# Mutating a minibinder against a bacterial sulfurtransferase

The target is a sulfurtransferase from Thermodesulfobacteriota, possibly one domain of a larger protein.

Target sequence: MISHYLELNGKRYLLSDNYQLLDLTSWDFQIRDYIARQLNLKLSDDHVKVIELIRRSYEQREKHPFVRVVTADMAREMGPEKGTMRYFYGLFPKGIHQAFQLAGLPMQGFCF

Starting binder, 63 residues: GESFEEVVRETAIEEDDAAALALIRRYLERIKGDRAERRRFLRALFDIGMDPGLLEVVKRLAQ

This is the structural model for those sequences.
Amino acid sequence: MISHYLELNGKRYLLSDNYQLLDLTSWDFQIRDYIARQLNLKLSDDHVKVIELIRRSYEQREKHPFVRVVTADMAREMGPEKGTMRYFYGLFPKGIHQAFQLAGLPMQGFCF
Amino acid sequence: GESFEEVVRETAIEEDDAAALALIRRYLERIKGDRAERRRFLRALFDIGMDPGLLEVVKRLAQ
């Protein structure tokens, strides 16, 4: 994997060439918004809420949440009308890995 | 045909298990013989949090 440093307002971020944050402790709204721009995704307030839900879920369980877990959290915190698969994929058309990247979660090693 | 992302989304949205399996079966037939795409698709279905029993049926269909 090829990586590089990016500096924003005096803070350095280590990124992969596909804009995955590699030092997860450095995550903040600056790198979140930078990554969103690279992915051509315009973040609404609801995007930000779901990203924060995902970060909390990961911090509590030390596990990447399934989409069903995220939508259950969305229903609880944003209301049942927004806690749906349809609404989740409306926010993140490329799926949950797009949301994980924006949330600064570690890459899942996998061979499936 | 529909893209990988569209199929995964429509499968995730579908509330009827039989209808979801029909979508899955059609996509698996389209990618028959492509082991990398099959693996990628099964992982995407797993990441949804699909019912374990339903996912087991899907794995059998993918063989």

The target's site includes a helical face bearing Met85, Arg86 and Tyr89, the nearby Lys94 and His97, the stretch from Phe66 to Arg68, and a tail carrying Gln108, Phe110 and Phe112. The binder meets it mainly with helices 1 and 3.

All structures and binding outcomes here come from computation, and none has been measured. Each variant is built on and compared with the template, the best design so far.

## Binder helices 1 and 3

The first variant is A12R+F46A. Binder Ala12 rests against the target's Met85 and Tyr89, and binder Phe46 against its Phe66. The mutant complex is likely far looser than the template's, and no reliable binding mode emerges. Arginine may crowd a tight spot while alanine leaves a hole, but the two effects cannot be separated.

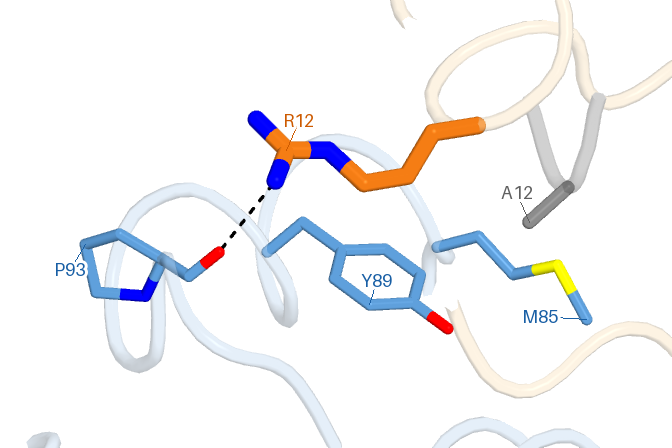
A12R beside target Met85, Tyr89 and Pro93, with the old side chain gray, the new one orange and target residues blue. Only one of the repeated predictions is pictured each time, with dashes for its possible hydrogen bonds; the description keeps to bonds found in a majority of the models.

R43H replaces an arginine that hydrogen-bonds to target Gln108 and lies against Gln108, Phe110 and Phe112. Set against the target, it shows essentially no change in predicted affinity. Histidine keeps only the Phe110 contact, which suggests that the hydrogen bond is worth little. The template stays.

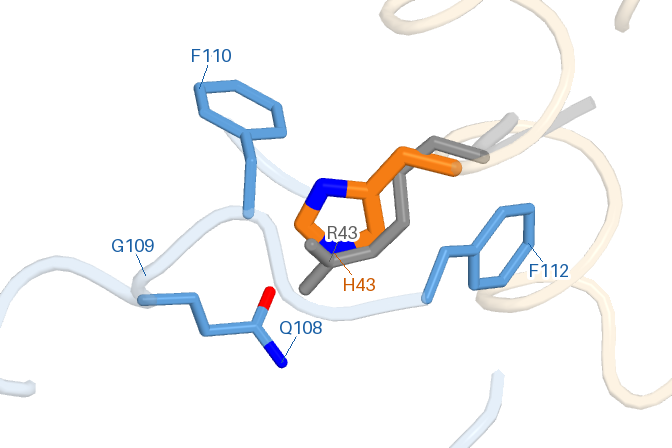
R43H with target Gln108, Gly109, Phe110 and Phe112.

R43K+F46D+I48V alters that same arginine, the ring touching target Phe66, and Ile48, whose backbone hydrogen-bonds to that of target Arg68. Predicted binding goes down sharply, and the binder cannot be placed with confidence. A charged aspartate in an aromatic contact is a plausible cause, though it is not isolated.

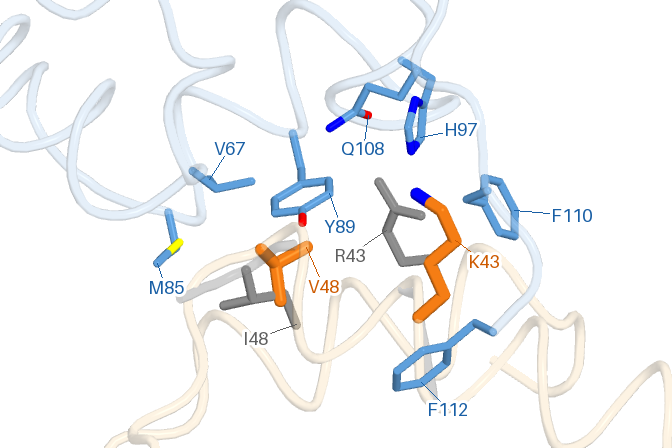
R43K and I48V, laid onto the earlier design's pose, near target Val67, His97, Gln108, Phe110 and Phe112.

## The Lys94 loop and the aromatic surfaces

In E5W+T11V+L55F, only the binder's Glu5 starts with a steady contact, touching target Lys94 and forming a salt bridge with it. The resulting complex is likely tighter, and this variant becomes the template. Trp5 spreads across target Pro93, Lys94 and Gly95, Phe55 reaches Phe112, and Val11 makes no lasting contact. Broad ring contacts may be worth more than an exposed salt bridge, but no single mutation can take the credit.

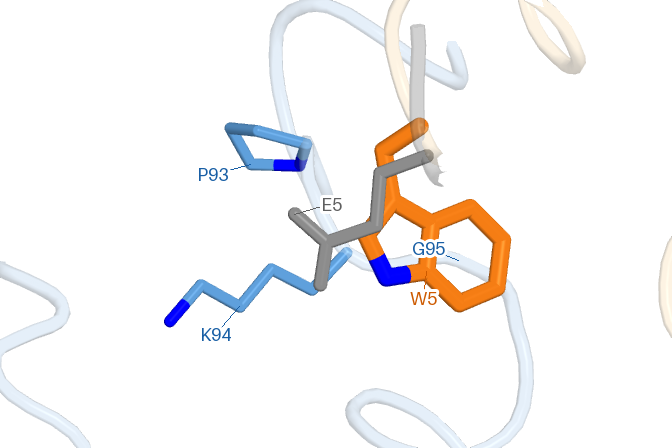
E5W with target Pro93, Lys94 and Gly95.

V8A+F46P changes Val8, which now touches target Tyr89, and Phe46, which now meets both Phe66 and Phe112. The calculation gives a large loss in affinity and no dependable pose. Both mutations remove nonpolar surface, and proline may also distort helix 3 by removing a backbone hydrogen-bond donor.

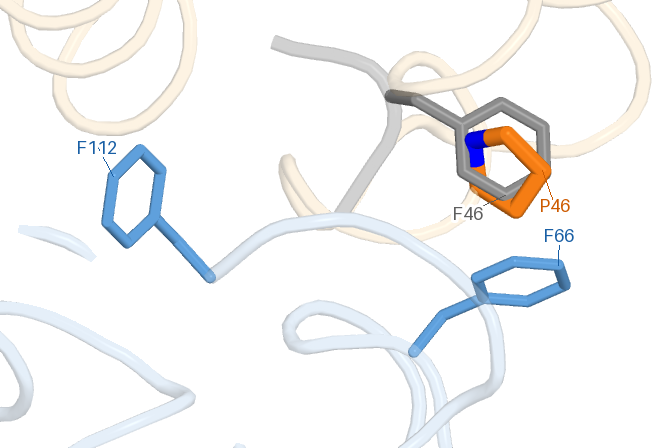
F46P with target Phe66 and Phe112.

F46I alone changes the ring lying against target Phe66 and Phe112. Modelled binding falls steeply. Isoleucine only grazes Phe66, and two other contacts disappear: binder Ala12 with target Met85, and binder Leu42 with target Phe112. Being hydrophobic is apparently not enough here, and the ring's reach and flat shape probably help seat the whole binder.

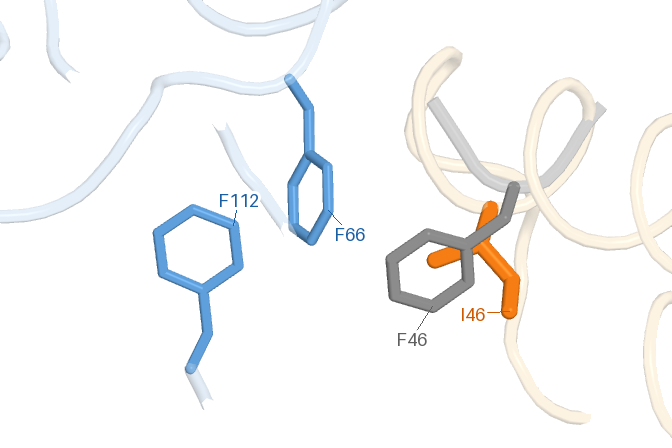
F46I with target Phe66 and Phe112.

R43H returns on the current template, where Arg43 hydrogen-bonds to target Gln108 and touches Phe110. This time the complex is likely tighter, and His43 is carried forward. The histidine contacts both Phe110 and Phe112. A compact ring may fit this patch better now that binder Phe55 also meets Phe112. The same mutation was neutral earlier, so its value seems to depend on the surrounding design.

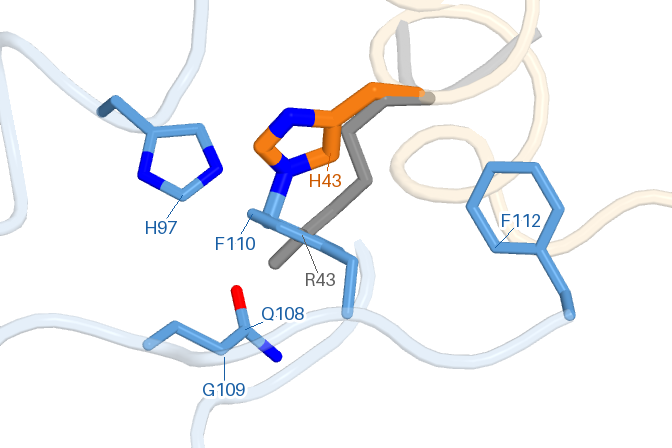
R43H with target His97, Gln108, Gly109, Phe110 and Phe112.

V8P+I13V changes the valine on target Tyr89 and the isoleucine on Met85 and Arg86. The prediction is a loss in affinity. Pro8 has no steady contact, Val13 adds Tyr89 to its partners, and the pose shifts. Binder Arg9 now touches target Pro93 and hydrogen-bonds to its backbone, while the Phe46 backbone bonds to His97. However, Trp5 leaves Pro93 and Gly95, and Ala12 leaves Met85. Proline may disturb helix 1, and the new bonds do not appear to compensate.

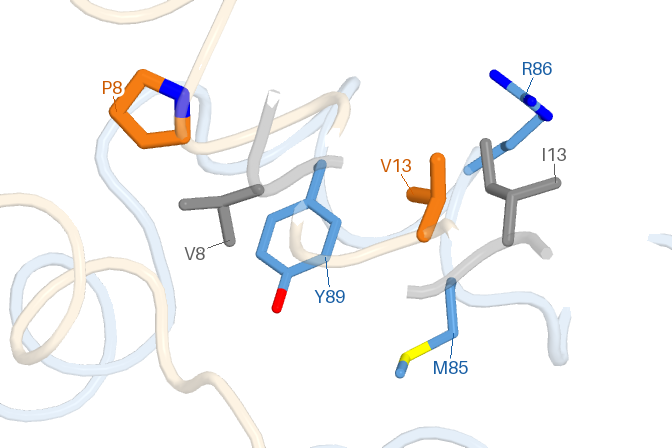
V8P and I13V with target Met85, Arg86 and Tyr89.

## Helix 2 and the periphery

D17R+E37A replaces acidic residues in binder helices 2 and 3, neither in steady contact with the target. Computed binding goes up, and both mutations join the template. The new residues make no steady contact either, so the interface does not explain the gain. Altered charge or helix stability could contribute.

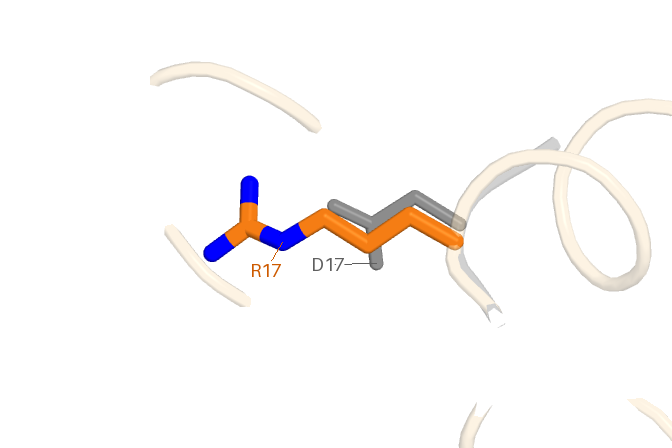
D17R, with no target residue close enough to draw.

A19R changes a helix 2 alanine that has no regular partner on the target. The complex is likely about as tight as the template's, and the mutation is not kept. Arg19 finds no partner either.

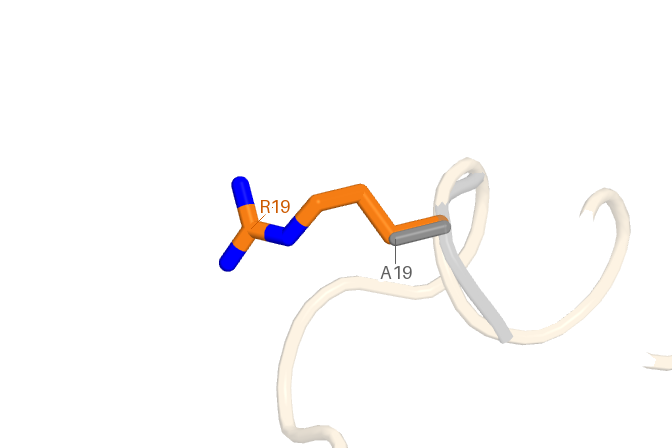
A19R, with no target residue near enough to show.

A20K changes the next alanine, also without a steady contact. This variant shows a gain in predicted affinity and becomes the template. Lys20 forms no lasting contact, leaving the cause unclear. Since A19R adds the same charge without benefit, net charge alone is an incomplete explanation.

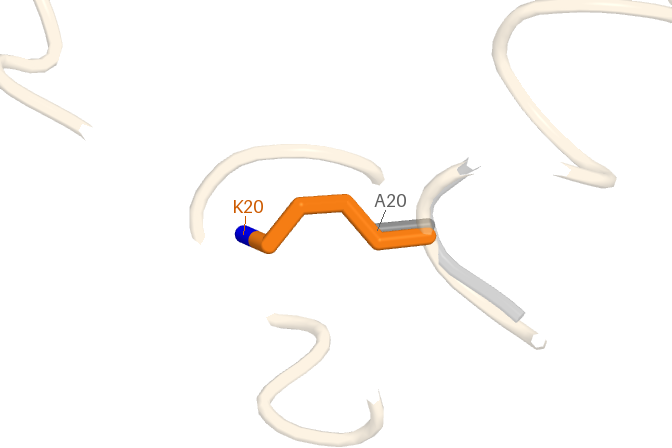
A20K, with no target residue within drawing range.

## Around target Phe66 and Phe112

W5E+F46M+F55M replaces three binder rings: Trp5 on target Pro93 to Gly95, Phe46 now on Phe66, Phe110 and Phe112, and Phe55 on Phe112. Expected binding goes down sharply. Glu5 touches only Lys94, Met46 merely brushes Phe66, and Met55 has no steady partner. Binder Val8 loses Tyr89, and Leu42 and Lys59 lose Phe112, although Ile48 gains a backbone bond to Val67. Flexible side chains seem poor substitutes for these rings, but their separate costs are unknown.

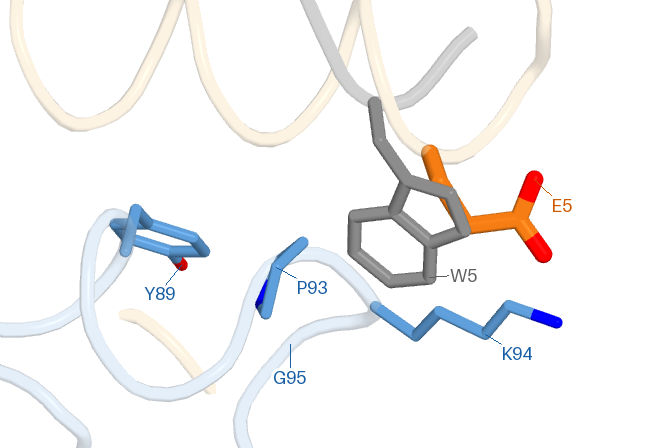
W5E with target Tyr89, Pro93, Lys94 and Gly95.

K59D changes a helix 4 lysine that lies against target Phe112. The complex is likely looser than the template's. Aspartate hardly reaches the ring. Lysine's long hydrocarbon stem probably covers it better, and a negative charge may be unwelcome beside the end of the target chain.

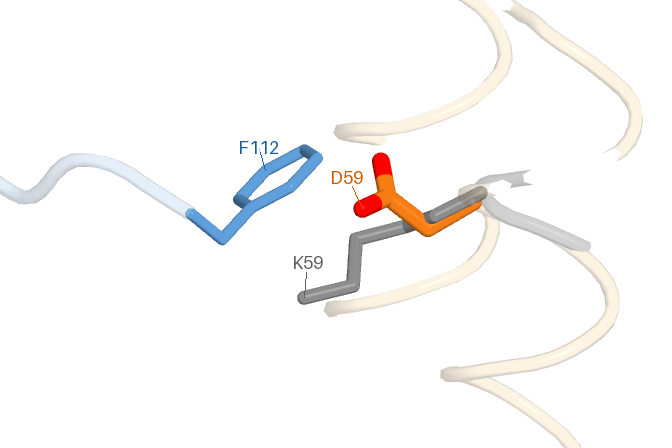
K59D with target Phe112.

F46V replaces the ring that meets target Phe66, Phe110 and Phe112. The model returns a large loss in affinity. Valine makes only glancing contact with Phe66 and Phe112, while binder Trp5 loses Pro93 and Lys59 loses Phe112. As with isoleucine, a short branched side chain seems unable to fill the space, and the effects spread across the interface.

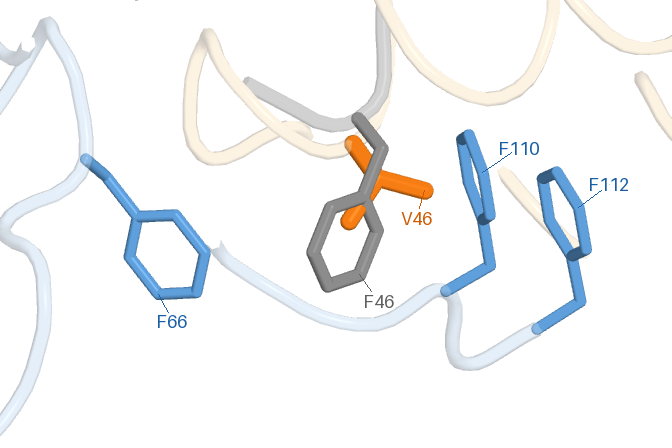
F46V with target Phe66, Phe110 and Phe112.

## The Met85 and Tyr89 face and the backbone contacts

W5E+A12M+G49Q changes Trp5 on the target's Lys94 loop, Ala12 on Met85 and Tyr89, and Gly49, whose backbone hydrogen-bonds to Arg68. Predicted binding drops far below the template's, with no trustworthy placement. Loss of the tryptophan, crowding at position 12 and strain in the glycine's loop could each contribute.

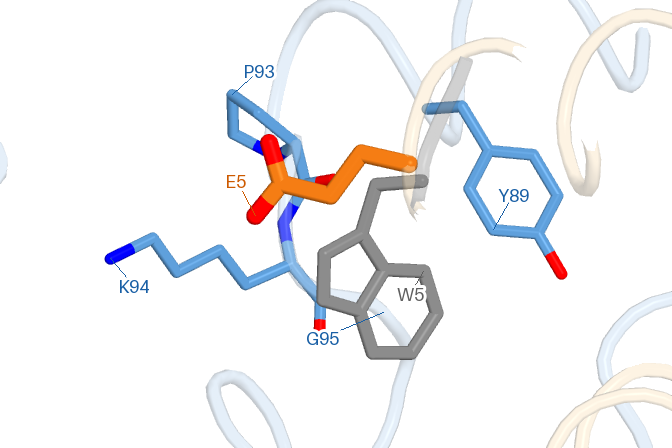
W5E, laid onto the earlier design's pose, with target Tyr89, Pro93, Lys94 and Gly95.

I13Q+H43L+I48E alters Ile13 on target Met85 and Arg86, His43 on Phe110 and Phe112, and Ile48, backbone-bonded to Arg68. The complex is likely much looser, and its geometry is uncertain. Two nonpolar side chains become polar and a ring is removed, so the loss cannot be assigned to one position.

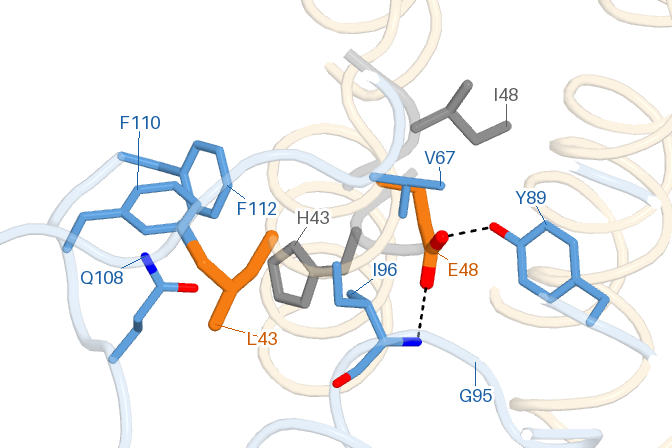
H43L and I48E near target Val67, Tyr89, Ile96, Gln108, Phe110 and Phe112.

A12G+F55L trims the alanine on target Met85 and Tyr89 and the phenylalanine on Phe112. Computed affinity shows a large loss. Gly12 scarcely meets Met85, and Leu55 has no steady contact. Both changes give up packing, and glycine may also destabilize helix 1.

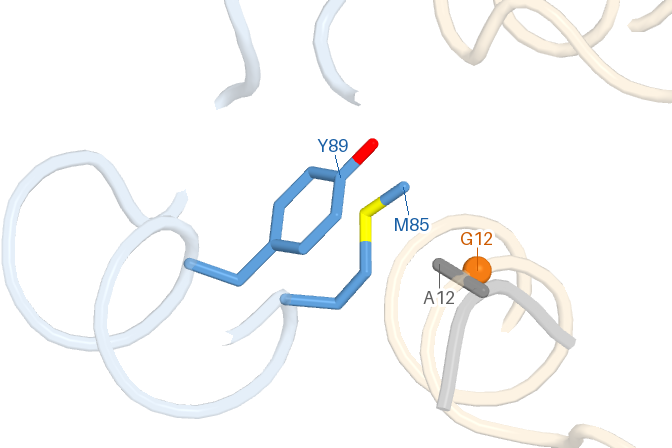
A12G with target Met85 and Tyr89.

A12S adds just a hydroxyl to the methyl group resting on target Met85 and Tyr89. Modelled binding goes down sharply, and no convincing pose remains. This single mutation suggests a snug, nonpolar spot, where a hydroxyl would lose water without finding a hydrogen-bond partner.

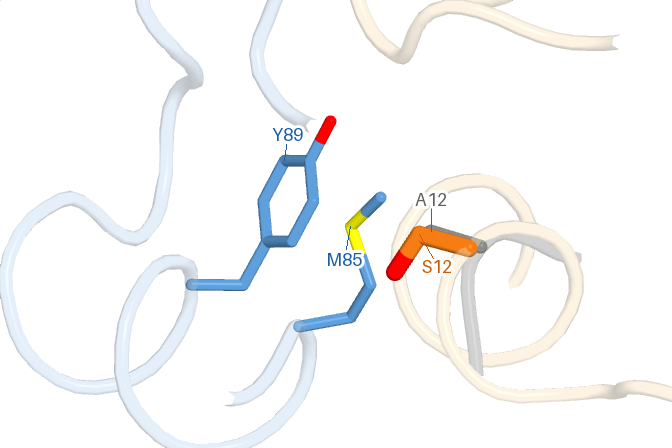
A12S, laid onto the earlier design's pose, with target Met85 and Tyr89.

R9W replaces an arginine that lies along target Tyr89. The complex is likely far looser than the template's, and the binder's position is unresolved. Tryptophan may be too broad and rigid for a space that a flexible arginine fits, though there are no reliable contacts to confirm this.

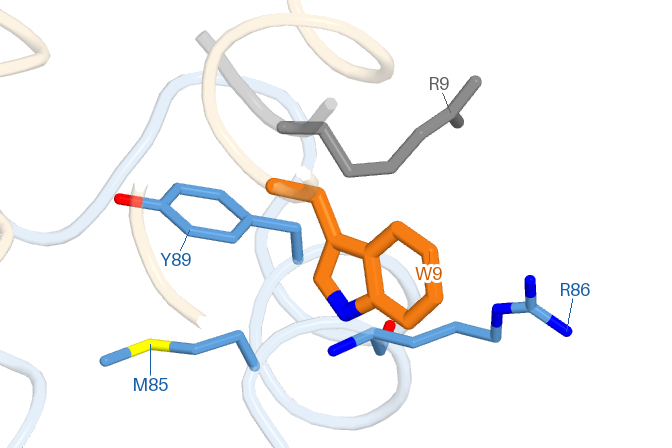
R9W with target Met85, Arg86 and Tyr89.

## The final design

The best design is the template reached with A20K, carrying E5W+T11V+D17R+A20K+E37A+R43H+L55F. It is predicted to bind far better than the starting binder, with a confidently modelled interface.

Final sequence: GESFWEVVREVAIEEDRAAKLALIRRYLERIKGDRAARRRFLHALFDIGMDPGLFEVVKRLAQ

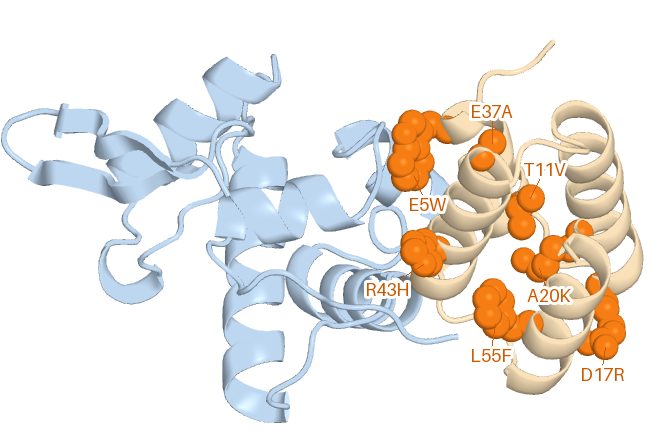
The whole final complex, with the target pale blue, the binder pale orange and side chains that differ from the start as orange spheres.

## What this target wants

The predictions favor aromatic packing against the target's Phe66, Phe110 and Phe112. Binder Phe46 touches all three, and every variant replacing it fares far worse, including isoleucine and valine alone. Around it, the favored design has a compact histidine ring at 43, Leu42, Phe55, and a long lysine rather than aspartate at 59.

On the target's Met85 and Tyr89 face, the predictions favor small, nonpolar Ala12, flanked by Val8, Arg9 and Ile13. Trp5 covers the target's Pro93 to Gly95, although its benefit, like that of Phe55, is seen only in combination. Binder Asp47, Ile48 and Gly49 hydrogen-bond through their backbones to target Val67 and Arg68, and Asp47 also touches Ile96 and bonds to His97. None of these three is tested alone.

The predictions argue against losing the ring at 46, serine at 12 and tryptophan at 9. Variants that resize position 12 or put proline in the contacting helices also fare poorly, though always alongside other mutations. Away from the interface, D17R+E37A and A20K are favored for reasons the contacts do not reveal.